# Designing a minibinder for a bacterial Rieske protein

The binder covers a patch of strands and loops on a bacterial Rieske (2Fe-2S) protein, where leucine and methionine lie among glycines, polar side chains and an arginine. The binder itself is a helical chain of 92 residues.

Target sequence: MTELPVRTFRAVEPIADDTVVPYYFSDRKIRVSIARVGGRLYAFDDLCTCGDQSCPLSGGLLTGRTVMCQCHGSRYDVTNGAVVNGPAVKPLKVYEVQDRDSEIAIRL

Starting binder: MKELIERFKKDPGKLFKEFNKLSDKELDEKFEEIKKYYTERAPEEIREEVKKLVKRFERLMKLPRRGFKAFAFLSDLYFAFKKYEEAKAANN

At the start, binder helix 4 lies against target L61 to T63, helix 5 crosses target M68 and R75, and helix 2 meets the target's Q70 to G73 stretch. All structures and outcomes here come from computation, with nothing measured in a lab. Each variant is compared with the baseline, the best design so far.

## 1. What does R65->I do in a binder loop?

Predicted binding is essentially unchanged. Binder R65 hydrogen-bonds to target Q70 and the backbone of target G59, whereas isoleucine, with no polar group in its side chain, only grazes Q70. The starting design appears to manage without these bonds, and it remains the baseline.

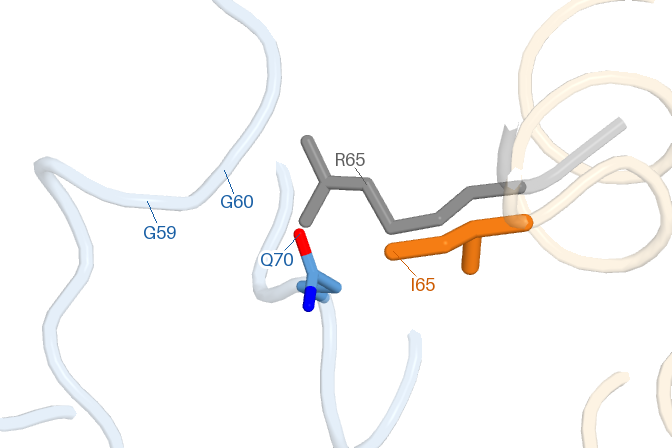
R65->I near target G59, G60 and Q70, with the old side chain gray, the new one orange and target residues blue. Only one of the repeated predictions is pictured each time, with dashes for its possible hydrogen bonds; the description keeps to bonds found in a majority of the models.

## 2. What if R65->E reverses the charge there?

Again the predicted effect is neutral. Glutamate gives up arginine's hydrogen bonds and makes only glancing contact with target Q70. In this background, a positive charge at binder position 65 seems optional. The baseline keeps R65.

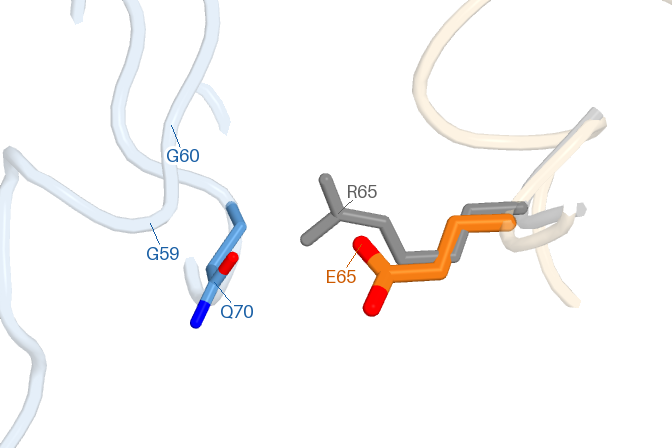
R65->E beside target G59, G60 and Q70.

## 3. How does the larger ring of F68->W fare?

Predicted affinity is lower. Binder F68, on helix 5, nestles among target G60, L61, M68, C69 and Q70. The tryptophan variant cannot be placed on the target with confidence, so its contacts are unknown. The larger ring may not fit a site shaped partly by backbone, and F68 stays.

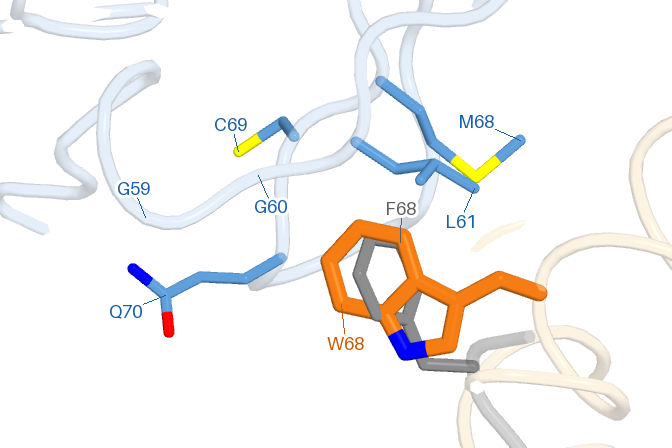
F68->W with target G59, G60, L61, M68, C69 and Q70.

## 4. What happens next door with K69->Y?

Predicted binding is greatly improved. Binder K69 on helix 5 has no lasting target contact, but tyrosine rests against target L61. An aromatic ring can shield a leucine from water, which plausibly explains the gain.

Elsewhere, binder R56 also comes to lie against L61, while binder F8, R56 and F68 lose their packing against target N85, T63 and C69, respectively. Y69 joins the baseline.

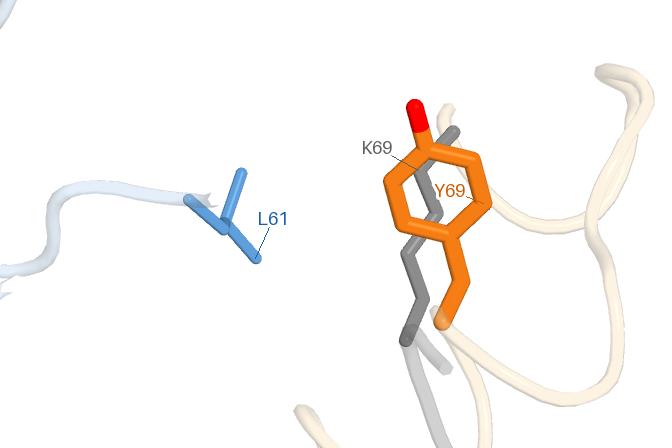
K69->Y beside target L61.

## 5. Does N20->H on helix 2 matter?

Yes, the predicted effect is positive. Neither asparagine nor histidine holds a steady contact with the target from this position, so the contacts do not explain the gain. H20 is carried forward with Y69.

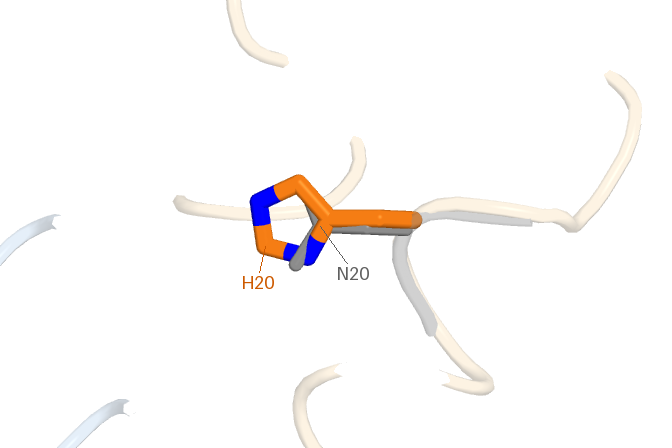
N20->H, with no target residue near enough to draw.

## 6. How does the shorter polar side chain of R65->N do?

The modelled interaction gets much weaker. Asparagine just brushes target Q70, and the hydrogen bonds to Q70 and the G59 backbone disappear.

Isoleucine and glutamate lose the same bonds without penalty in the starting design. The baseline with Y69 and H20 may depend more on R65, although the replacements differ too, so this is only an inference. R65 stays.

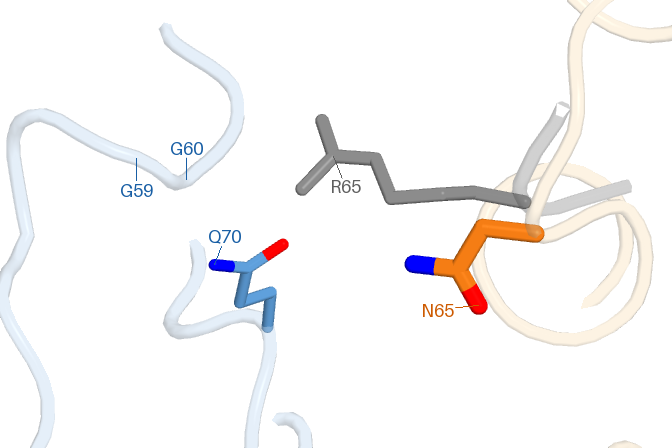
R65->N near target G59, G60 and Q70.

## 7. What about a long, nonpolar side chain, R65->M?

Predicted affinity is far lower. Methionine lies against target Q70 but cannot reproduce arginine's hydrogen bonds, and binder F16 loses its own contact with Q70. In this background, length and packing apparently cannot replace arginine's polar tip, and the baseline stands.

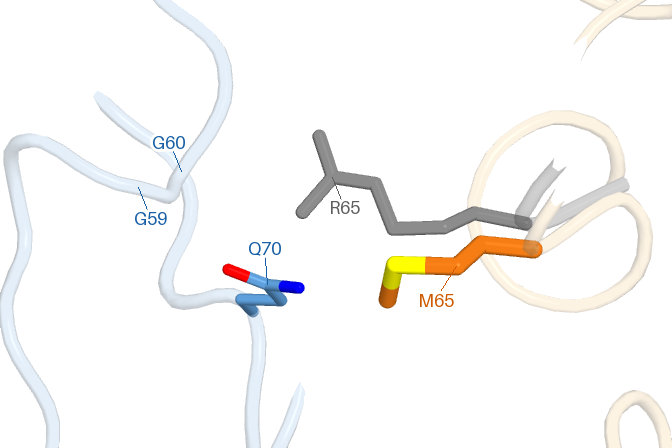
R65->M with target G59, G60 and Q70.

## 8. What follows when F57->S removes a ring?

Predicted affinity is higher. Binder F57 on helix 4 leans on target L61, while serine makes no persistent target contact. A lost contact does not itself explain a gain. One possibility is that, with binder Y69 also on L61, a smaller residue eases crowding. The baseline now carries S57, Y69 and H20.

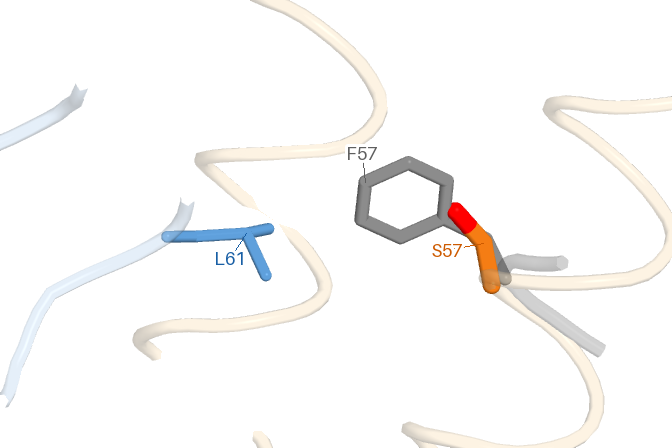
F57->S beside target L61.

## 9. What does removing a charge with D76->Q do?

Predicted binding is sharply reduced. Binder D76 on helix 5 forms a salt bridge with target R75, and it touches and hydrogen-bonds to target T63. With glutamine, the binder sits differently on the target: Q76 hydrogen-bonds to the backbone of target V20 and S58 and rests against S58. The shift suggests that aspartate helps fix the binder's placement. D76 is retained.

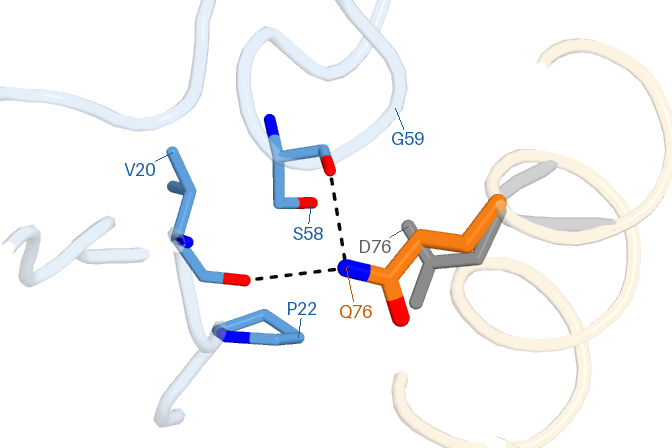
D76->Q, with the old binder laid onto the new pose, near target V20, P22, S58 and G59.

## 10. How does D76->H compare?

The predicted effect is strongly negative. Histidine touches target T63 and R75, but without the hydrogen bond or salt bridge. Other contacts rearrange: binder R65 loses its bond to target Q70, and binder R56 and F79 lose some packing.

Binder F8, P12 and F71 gain contact with target N85, G86 and G73, respectively, which evidently does not compensate. Both replacements point to a need for the carboxylate, so D76 stays.

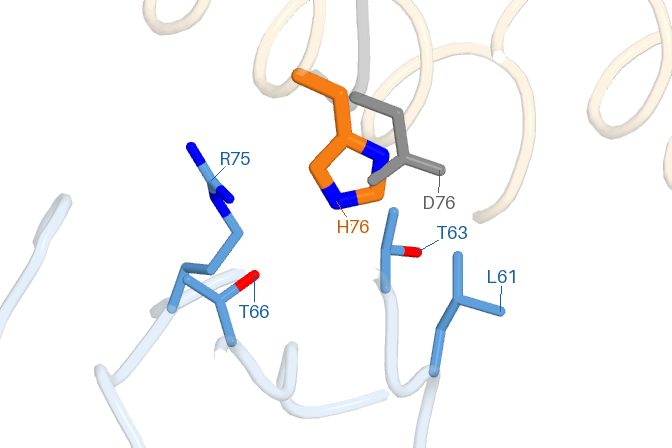
D76->H among target L61, T63, T66 and R75.

## 11. What is the effect of R56->I on helix 4?

The modelled interaction becomes far weaker. Binder R56 lies along target L61 and hydrogen-bonds to target T63 and the L62 backbone. Isoleucine keeps none of this, probably because it lacks both the reach and the donor groups. Binder F8, P12 and F71 gain the same contacts as in the previous variant, while binder F79 leaves target R75. The baseline keeps R56.

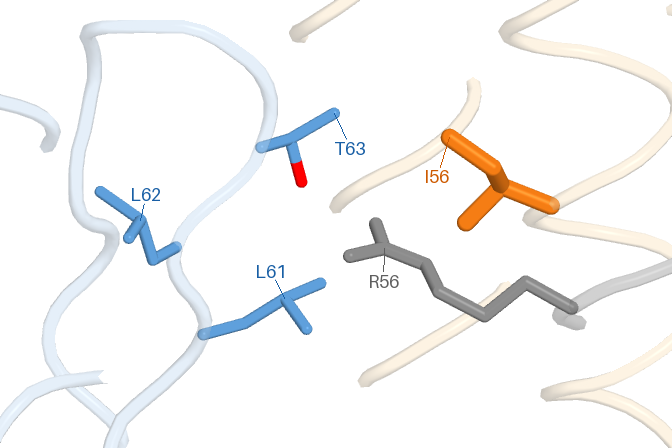
R56->I beside target L61, L62 and T63.

## 12. What does L53->Y do one turn along the helix?

Predicted affinity stays about level. Binder L53 only skims target T63, and tyrosine settles against it more fully. An added contact need not bring a predicted gain, and this mutation is not carried forward.

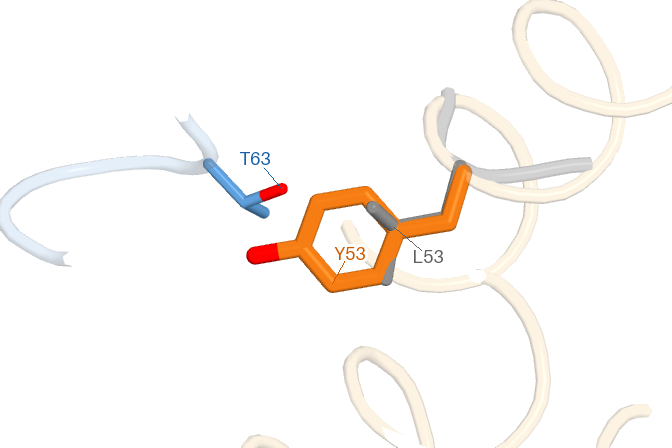
L53->Y next to target T63.

## 13. Does adding a charge with L63->K matter?

Predicted binding is about the same. This binder loop position has no stable target contact as either leucine or lysine, which is consistent with the neutral result. The baseline remains as it is.

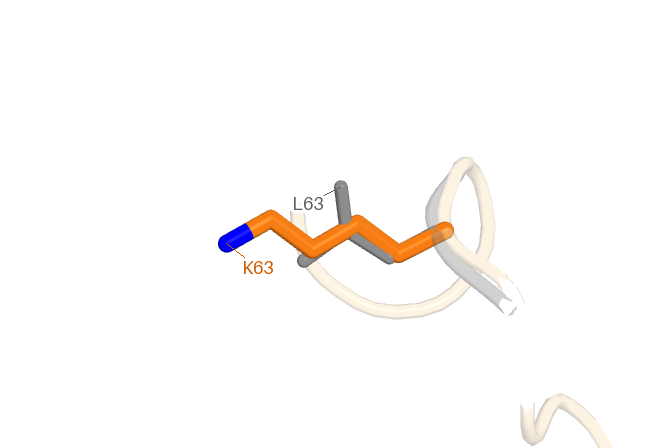
L63->K, with no target residue close enough to show.

## 14. What happens when F79->V shrinks a side chain?

The modelled interaction holds roughly steady. Binder F79 on helix 5 covers target R75, V84 and N85, whereas valine scarcely reaches R75 and V84. The ring's packing therefore seems to contribute little, though F79 stays in the baseline.

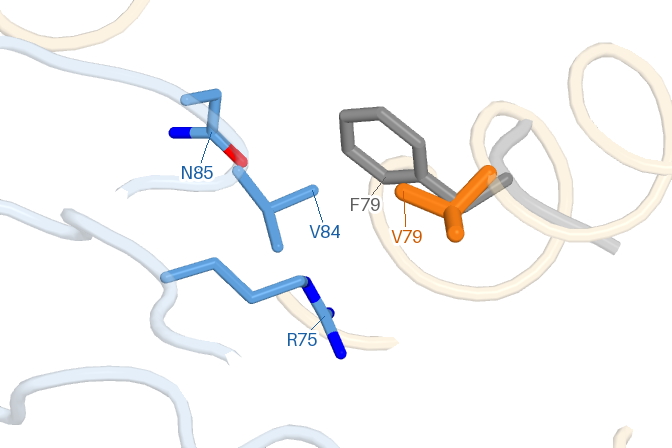
F79->V near target R75, V84 and N85.

## 15. And when A72->F enlarges one?

Predicted affinity is much lower. Binder A72 on helix 5 sits against target M68, and phenylalanine extends to target L61, T63 and R75 as well. Binder F8, P12 and F71 also gain contacts, but binder R56 loses its packing and hydrogen bonds along target L61 to T63. The ring probably displaces that arginine, trading useful bonds for bulk. A72 is kept.

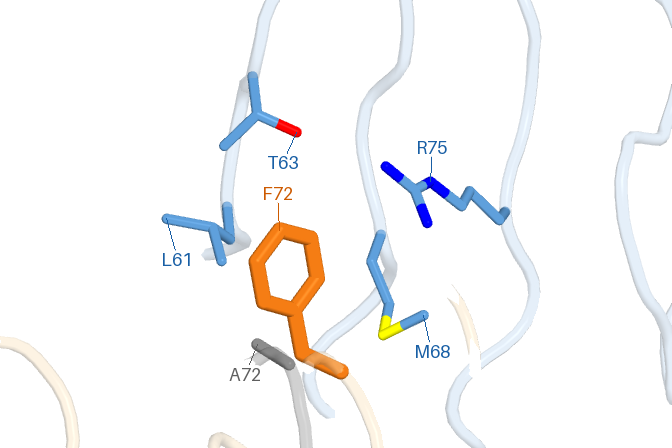
A72->F among target L61, T63, M68 and R75.

## 16. How does an acidic side chain fare in S75->E?

Predicted binding is reduced. Binder S75 on helix 5 hydrogen-bonds to target R75, while glutamate lies against that arginine and forms a salt bridge. Binder D76 already pairs with it, so a neighbouring acid may cost more in repulsion and lost hydration than it returns. S75 stays.

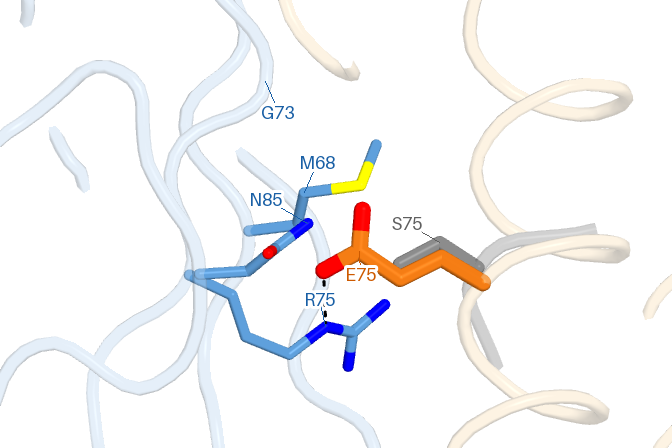
S75->E with target M68, G73, R75 and N85.

## What does this target want from a binder?

The best design is N20->H/F57->S/K69->Y. Its predicted binding is far better than the starting design's, and its interface is modelled with confidence.

Final binder: MKELIERFKKDPGKLFKEFHKLSDKELDEKFEEIKKYYTERAPEEIREEVKKLVKRSERLMKLPRRGFYAFAFLSDLYFAFKKYEEAKAANN

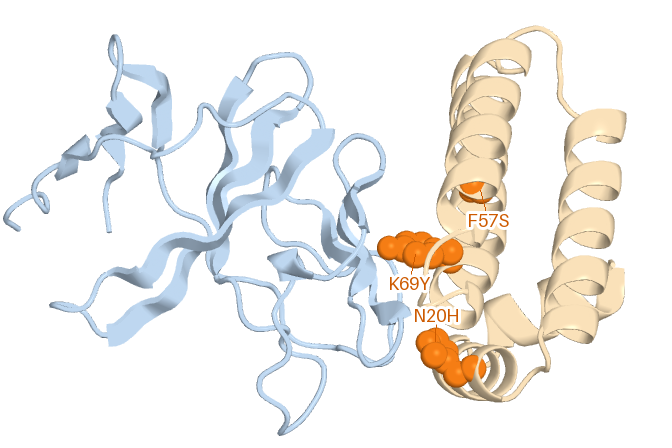
The final complex, with the target pale blue, the binder pale orange and side chains that differ from the start as orange spheres.

The predictions favor nonpolar cover over target L61 and M68. Binder F68 touches both, Y69 and L60 meet L61, and F71 and a small A72 meet M68. Binder F16 covers the target's Q70 to G73 stretch, though it is untested, as are L60 and F71.

Around this patch, they favor specific polar partners: binder R56 for target T63 and the L62 backbone, binder D76 for target T63 and R75, and serine at binder position 75. Once Y69 and H20 are present, arginine is also preferred at binder position 65, facing target G59 and Q70. Binder H20 and S57 help without steady target contacts, while positions 53, 63 and 79 tolerate the mutations tried.

The predictions argue against extra bulk at binder positions 68 and 72, a second acid beside D76, and any added packing that sacrifices the polar bonds of R56 or D76.